A leucine in a loop of the target, with an isoleucine and a proline just before it, marked the site for this 73-residue minibinder. The target was a PEGA domain-containing protein from a Candidatus Rokubacteria bacterium. All structures were computed, and computation, not measurement, decided whether a substitution helped binding, hurt it or left it alone.

Target sequence: MSYVIVRFVEPREVYIDDQAQGSNLAASGKPRALFVGAGVHTFRLGGAADVDPPTQKLDVPERPILDPFSVAFHKC

Starting binder: SSPKEVAEMRAKVEDLLKGFTPRELRMVRNGIYSSSIERKFANFMKKYGEDLDADLFKEVVYELIREKLAALQ

Structure prediction before any mutation:
């Protein structure tokens, strides 16, 4: 199992394998850790089509909560 | 993070770590997770994980581990 942080300049719904996971940010406005199985997953963000890359297919390693796997998207 | 957010996180993490042995504290510091350590973190994440500032949590856990291990010397 793995913990993942999805980074983006603003809050967006995170989709992992087309399943909604909630926002990339906690209610405090800070990064939220997501819990997912290790292995290959496809990540994308909801909202406007202003995200680069629009999707990411990544082989997610096993990561504990104190060393989460970081997935970054950029606004274009 | 604000001083208030830090203080609140410290309180939660103190509660998490109070049941840890010195060996368990050293294991977490070194990135080594026994089944007992994993269960304690999993229970914490069930309670707080939906609204947890992950970066602050990491910082506070390591800070408190460092403080607790220093107090044992």
């Amino acid at each position: 199992m793995s913990y993942v942080i999805v980074r983006f300049v603003e809050p967006r719904e995170v989709y992992i394998d087309d399943q909604a996971q909630g926002s990339n940010l906690a209610a405090s406005g800070k990064p939220r850790a997501l819990f997912v199985g290790a292995g290959v997953h496809t990540f994308r963000l909801g909202g406007a089509a202003d995200v680069d890359p629009p999707t990411q297919k990544l082989d997610v390693p096993e990561r504990p909560i104190l060393d989460p796997f970081s997935v970054a998207f950029h606004k274009c | 993070s604000s001083p208030k957010e830090v203080a609140e996180m410290r309180a939660k993490v103190e509660d998490l770590l109070k049941g840890f042995t010195p060996r368990e504290l050293r294991m977490v510091r070194n990135g080594i997770y026994s089944s007992s350590i994993e269960r304690k973190f999993a229970n914490f994440m069930k309670k707080y994980g939906e609204d947890l500032d992950a970066d602050l949590f990491k910082e506070v856990v390591y800070e408190l581990i460092r403080e607790k291990l220093a107090a044992l010397q």

That leucine was L66. In the starting model, the binder's F41 (helix 3) and F57 (helix 4) lay against target I65 and L66, and its helix 4 residues K58, V61 and Y62 also gathered around L66. The site continued across strands carrying target Y3, I5 and R7 to a loop carrying A27, K30 and R32. Each design below was made by substitution in the parent, meaning the best binder so far.

The first design changed M to Q at position 45 and was expected to be a weaker binder. The methionine, in helix 3, had rested on target Y3 and I65. Glutamine gave no reliable model of the complex, but a polar amide plausibly suited those hydrophobic neighbours less well.

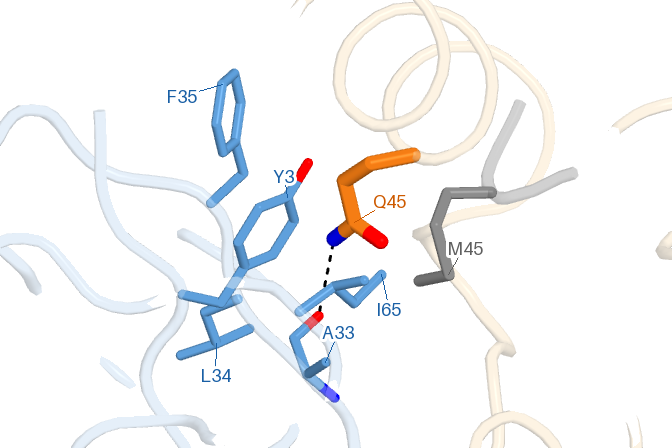
M to Q at position 45, with the old side chain in gray, the new one in orange and target Y3, A33, L34, F35 and I65 in blue. These views use one predicted model apiece and draw its polar contacts as dashes; the discussion ignores those that don't recur across predictions.

D to E at position 51 was predicted to be neutral, and the parent stayed as it was. Either acid in this binder loop touched target A27 and hydrogen-bonded to its backbone, so the extra methylene seemed to matter little.

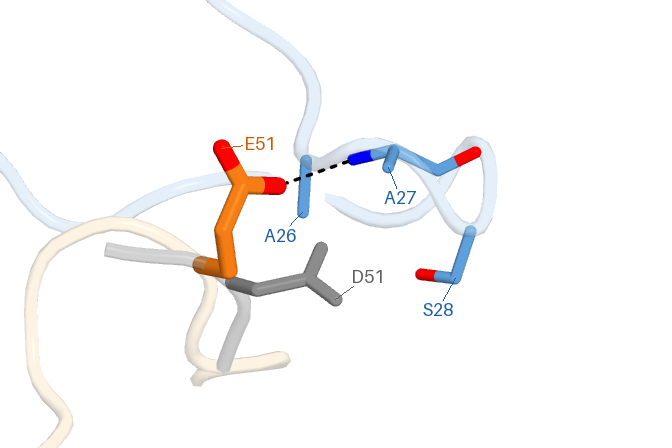
D to E at position 51, beside target A26, A27 and S28.

With V to F at position 28 and L to I at position 52, predicted affinity fell. Binder V28, in helix 2, had only grazed target L66, while the loop residue L52 had brushed target A26, P31 and R32. The new binder could not be placed with confidence, and those faint contacts did not explain the loss.

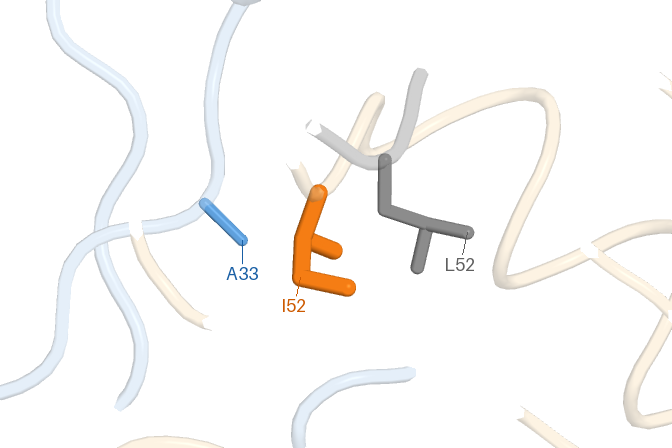
L to I at position 52, near target A33.

Changing Y to L at position 62 left predicted affinity about the same and was not carried forward. The smaller leucine scarcely reached target L66, where the tyrosine had rested, and binder F41 lost its contact with L66. Perhaps in compensation, binder E50 gained a backbone hydrogen bond with target R32, and binder A54 met target A33.

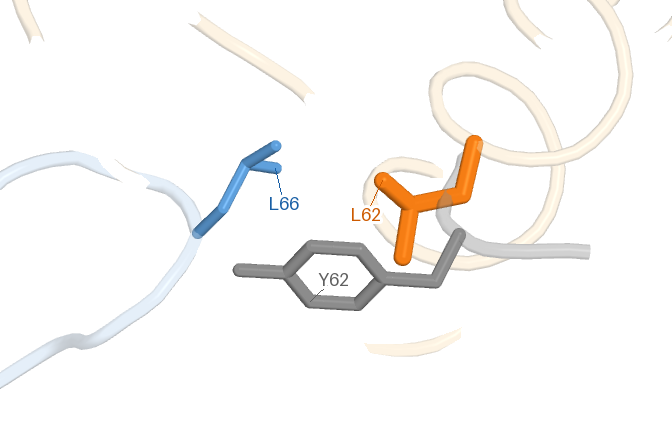
Y to L at position 62, next to target L66.

M to F at position 45, together with E to R at position 50, was expected to enhance affinity, and this design became the parent. The phenylalanine kept methionine's contacts with target Y3 and I65 and extended to A33, L34 and F35. In the binder loop, position 50 traded a salt bridge with target R32 for a backbone hydrogen bond to it. A broad ring covering more hydrophobic surface was a plausible reason for the gain, though neither substitution was tried alone.

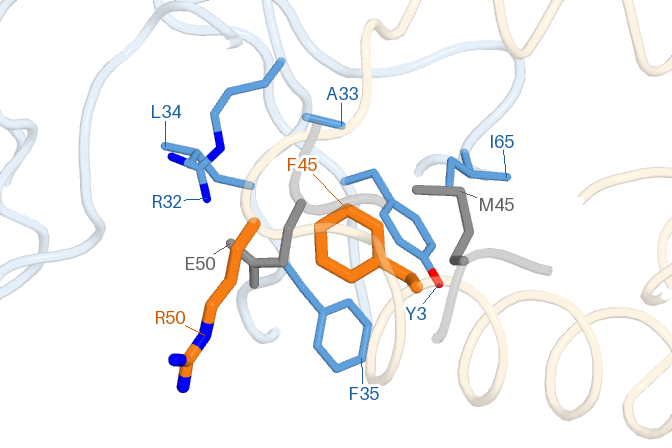
M to F at position 45 and E to R at position 50, among target Y3, R32, A33, L34, F35 and I65.

Y to F at position 33 was predicted to weaken binding. The tyrosine, in a binder loop, had leaned on target P64, and phenylalanine touched both P64 and L66. The contacts did not reveal why removing the hydroxyl carried a cost, a reminder that touching more of a target need not improve a design.

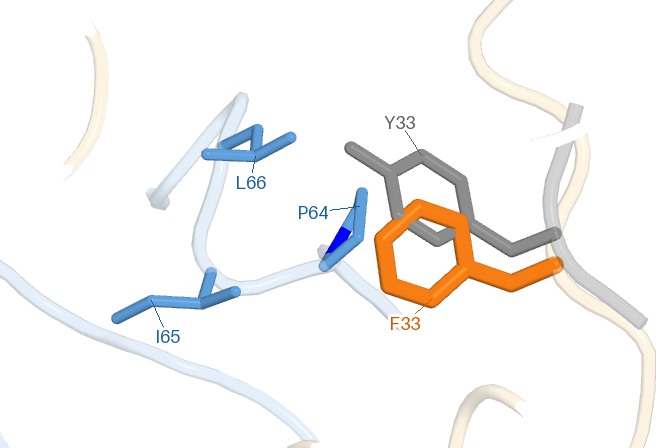
Y to F at position 33, with target P64, I65 and L66.

Combining Y to A at position 33 with K to E at position 58 was expected to reduce affinity. Their respective packing against target P64 and L66 gave way to glancing contacts. Binder F45 and F57 both came off target I65, and binder E38 approached the like-charged target E62. These changes apparently outweighed new packing of binder A42 against target F35 and a backbone hydrogen bond from binder G49 to target R32.

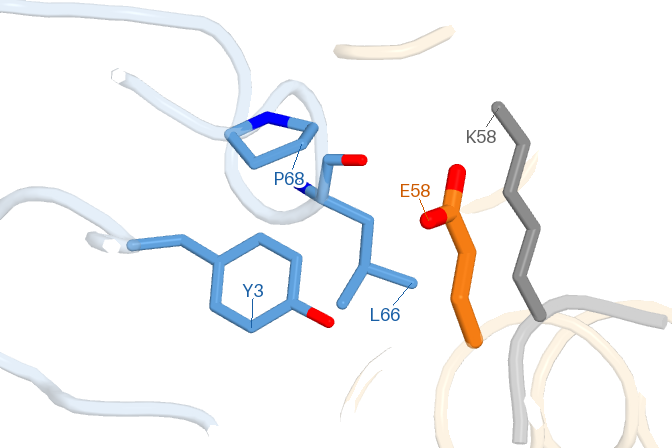
K to E at position 58, with target Y3, L66 and P68.

The next design carried D to S at position 55 and F to D at position 57, and predicted affinity fell sharply. In this parent, binder D55 only skimmed target P31, whereas binder F57 sat against target I65 and L66. No trustworthy bound structure emerged. Putting a charge in place of a ring beside that hydrophobic pair seemed the likelier culprit, but the two effects could not be separated.

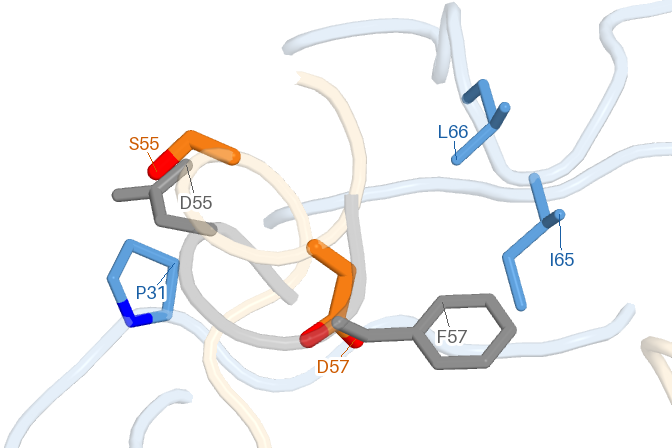
F to D at position 57 and D to S at position 55, with target P31, I65 and L66.

G to S at position 49 plus F to Y at position 57 was predicted to be strongly deleterious. The binder's loop glycine had lightly touched target R32 and A33, and the variant's position on the target was uncertain. A hydroxyl may have been unwelcome where the phenylalanine met target I65 and L66, or the loop may have needed glycine's backbone freedom.

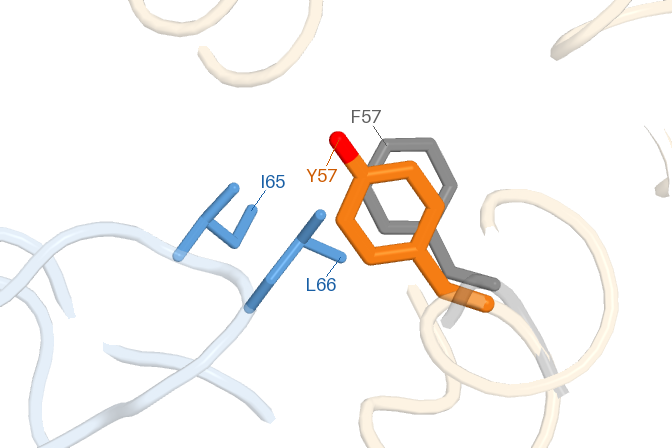
F to Y at position 57, beside target I65 and L66.

A design with A to L at position 54 and V to M at position 61 was expected to be a much weaker binder. In the parent's helix 4, A54 had shared a backbone-to-backbone hydrogen bond with target P31, and V61 had contacted target L66. Larger side chains might have crowded this close approach, although there was no dependable model to check.

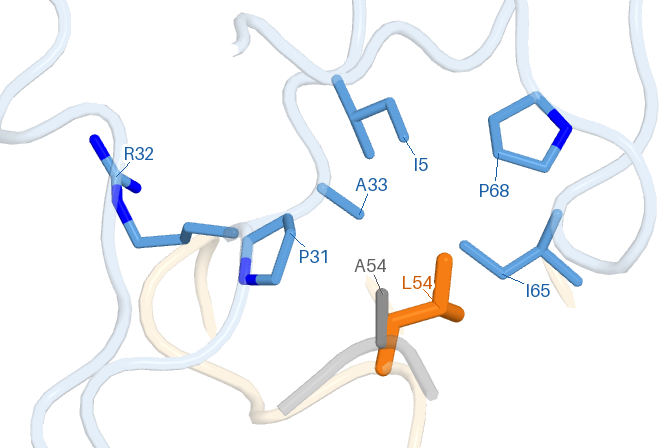
A to L at position 54, among target I5, P31, R32, A33, I65 and P68.

Y to H at position 33 lowered predicted affinity. Histidine kept the contact with target P64, added R63 and I65, and hydrogen-bonded to the R63 backbone. Binder G49 and L52 also gained backbone hydrogen bonds with target R32 and A33, respectively. Yet binder F45 and F57 again lost target I65, and binder E38 again neared target E62, suggesting that local gains came at the price of a poorer overall fit.

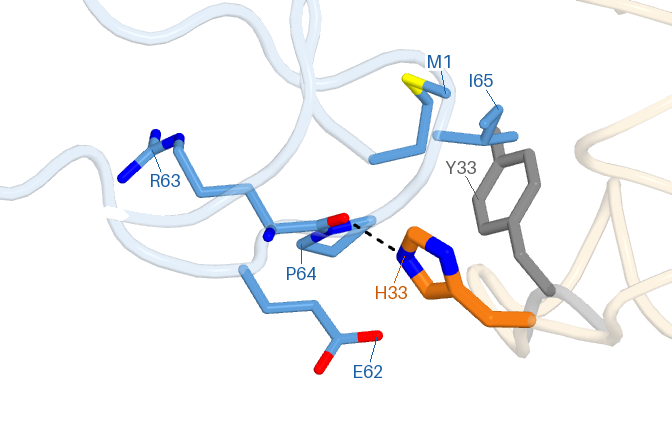
Y to H at position 33, with the old binder overlaid on the new pose, near target M1, E62, R63, P64 and I65.

F to I at position 45 was predicted to weaken binding greatly. The ring had spanned target Y3, A33, L34, F35 and I65, and with isoleucine the binder found no convincing placement. Hydrophobicity alone seemed insufficient here, since a short, branched side chain lacks the reach of phenylalanine or methionine.

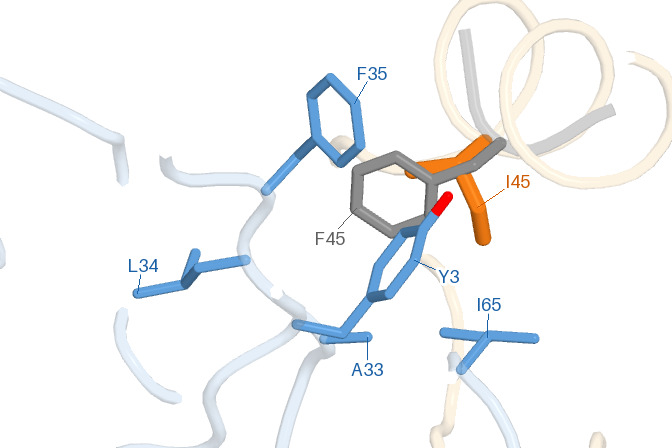
F to I at position 45, with target Y3, A33, L34, F35 and I65.

After a substitution of K to N at position 58, predicted affinity dropped steeply. The lysine had lain against target L66, and the new complex could not be modelled reliably. Lysine has a long hydrocarbon stem beneath its charge, which probably offered the leucine a surface that short, polar asparagine could not.

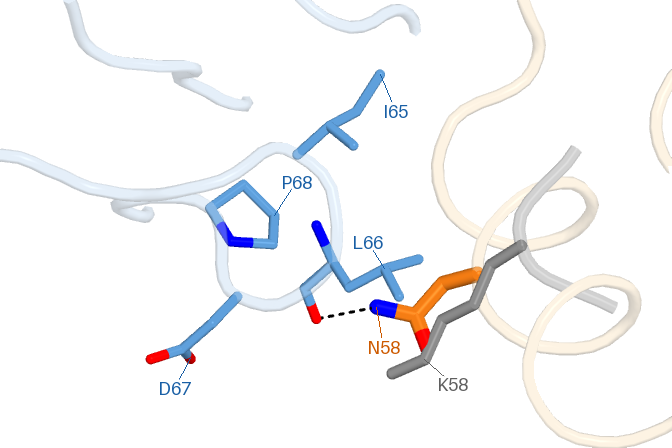
K to N at position 58, near target I65, L66, D67 and P68.

V to N at position 61 was expected to enhance affinity greatly, and it joined F45 and R50 in the parent. Asparagine packed against target L66, as valine had, while binder D55 regained the salt bridge with target R7 seen in the starting design. A subtle shift of helix 4 might have contributed, but the contact at position 61 did not itself explain so large a gain.

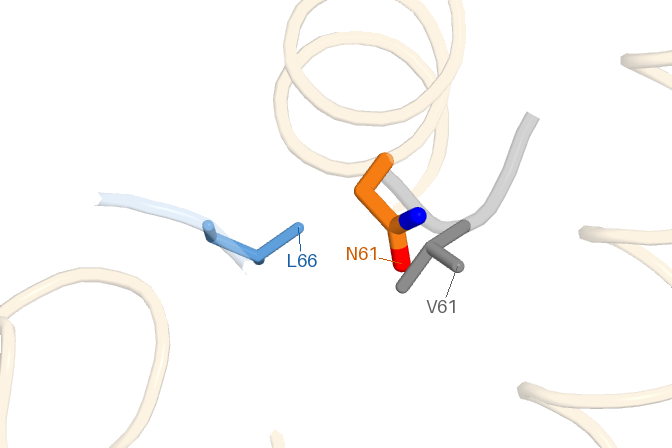
V to N at position 61, beside target L66.

Pairing F to Y at position 41 with F to V at position 57 was predicted to be highly deleterious. Both rings had pressed against target I65 and L66, and the variant had no well-defined bound arrangement. Added polarity at one position or lost bulk at the other could have spoiled that hydrophobic fit.

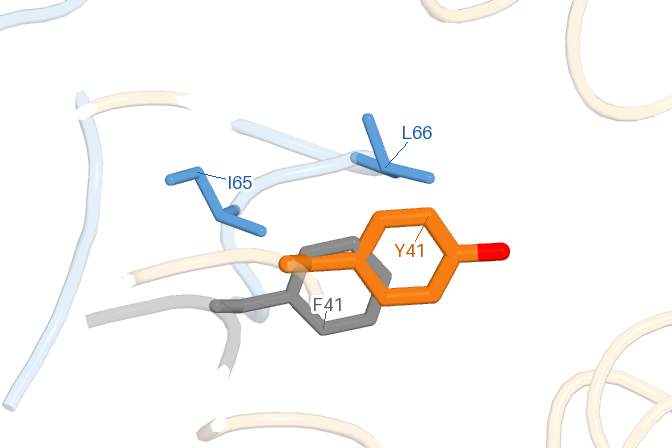
F to Y at position 41, next to target I65 and L66.

F to I at position 45, this time with R to K at position 50, was expected to give a far weaker binder. Isoleucine held on to target Y3 and I65 but lost the ring's contacts with A33 and F35. At position 50, lysine merely brushed target A26 and R32, as arginine did in this parent. Together with the earlier isoleucine design, this pointed to lost reach at position 45.

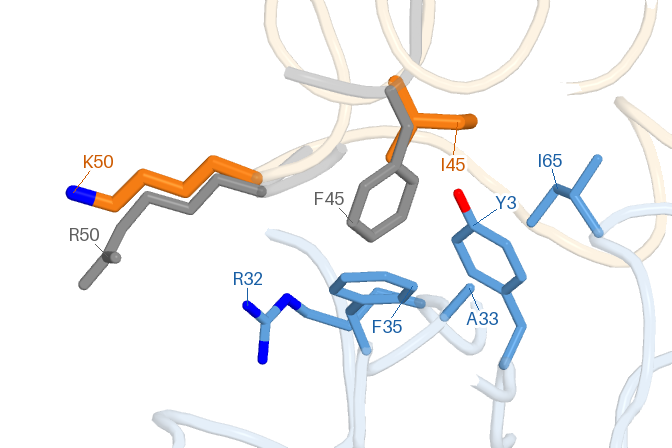
F to I at position 45 and R to K at position 50, with target Y3, R32, A33, F35 and I65.

F to Y at position 45 with G to N at position 49 was predicted to weaken binding. Tyrosine hydrogen-bonded to the backbone of target A33 and still contacted A33 and I65, but gave up Y3 and F35. Asparagine made no lasting contact where glycine had grazed target R32 and A33. The hydrogen bond may have been a poor trade for aromatic packing, though losing glycine could also have mattered.

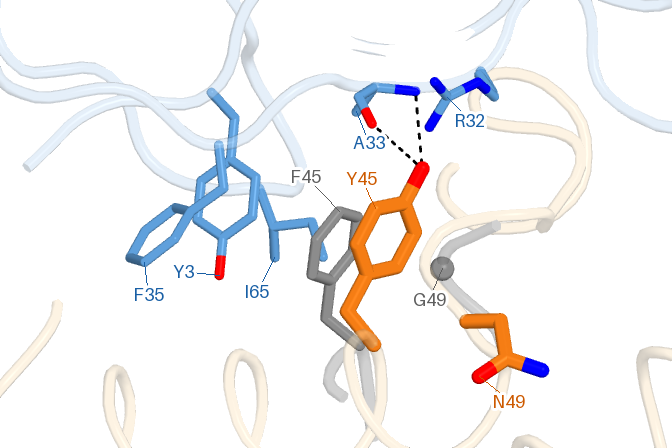
F to Y at position 45 and G to N at position 49, with target Y3, R32, A33, F35 and I65.

On its own, K to E at position 58 was expected to reduce affinity substantially. The modelling did not settle on a complex. Like asparagine, glutamate has a shorter nonpolar stretch than lysine and may have covered target L66 poorly, with the reversed charge a possible further cost.

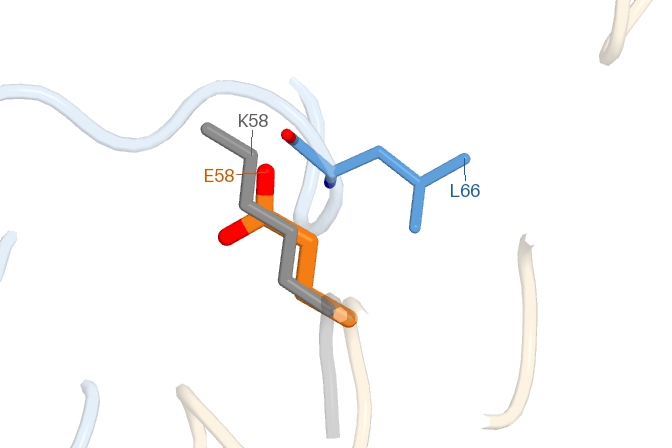
K to E at position 58, beside target L66.

With D to Y at position 55, predicted affinity rose sharply, and the substitution was kept. This helix 4 position gave up its salt bridge with target R7 and instead laid a ring against target I5 and P31. Binder G49 gained a backbone hydrogen bond with target R32, and binder D51 settled against target A26 and A27, while binder A54 lost its packing with target I5 and R32. Covering nonpolar surface was plausibly worth more than a charge pair competing with water.

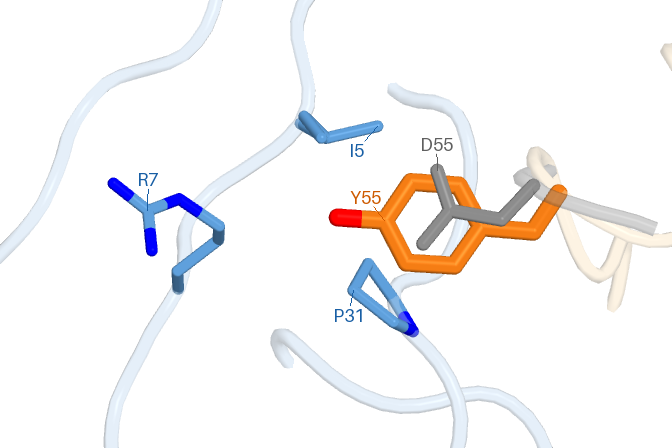
D to Y at position 55, with target I5, R7 and P31.

That design was the best overall, with a confidently modelled interface and far stronger predicted binding than the start. It carried M to F at position 45, E to R at position 50, D to Y at position 55 and V to N at position 61.

Final binder: SSPKEVAEMRAKVEDLLKGFTPRELRMVRNGIYSSSIERKFANFFKKYGRDLDAYLFKEVNYELIREKLAALQ

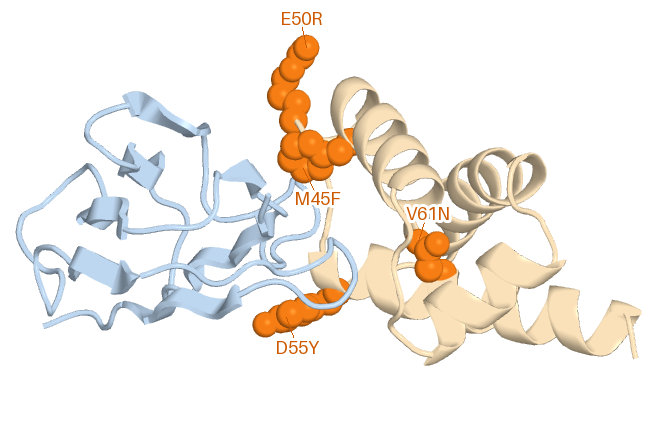
The whole final complex, with the target in pale blue, the binder in pale orange and side chains that differ from the start as orange spheres.

The predictions favored a binder that surrounded target I65 and L66 with nonpolar surface, supplied by phenylalanines at positions 41 and 57 and a long lysine at 58, although those two rings were only ever changed alongside other residues. Also beside that leucine, binder position 61 did much better with asparagine than valine, and 62 accepted tyrosine or leucine. Phenylalanine was preferred at binder position 45, reaching from target I65 to Y3, A33 and F35. Tyrosine was preferred at 55, over target I5 and P31, and at 33, against target P64. The binder's stretch from G49 to A54 completed the interface through hydrogen bonds involving backbone atoms along the target loop from A27 to A33, with either acid tolerated at position 51.

The predictions disfavored glutamine or short, branched isoleucine at binder position 45, shorter polar residues at 58, and every replacement tried at 33. Paired substitutions that added hydroxyls to the interface phenylalanines, replaced binder G49 or F57, or enlarged binder A54 also fared poorly. Extra hydrogen bonds did not rescue predicted affinity in designs where the rings at positions 45 or 57 lost packing against the target.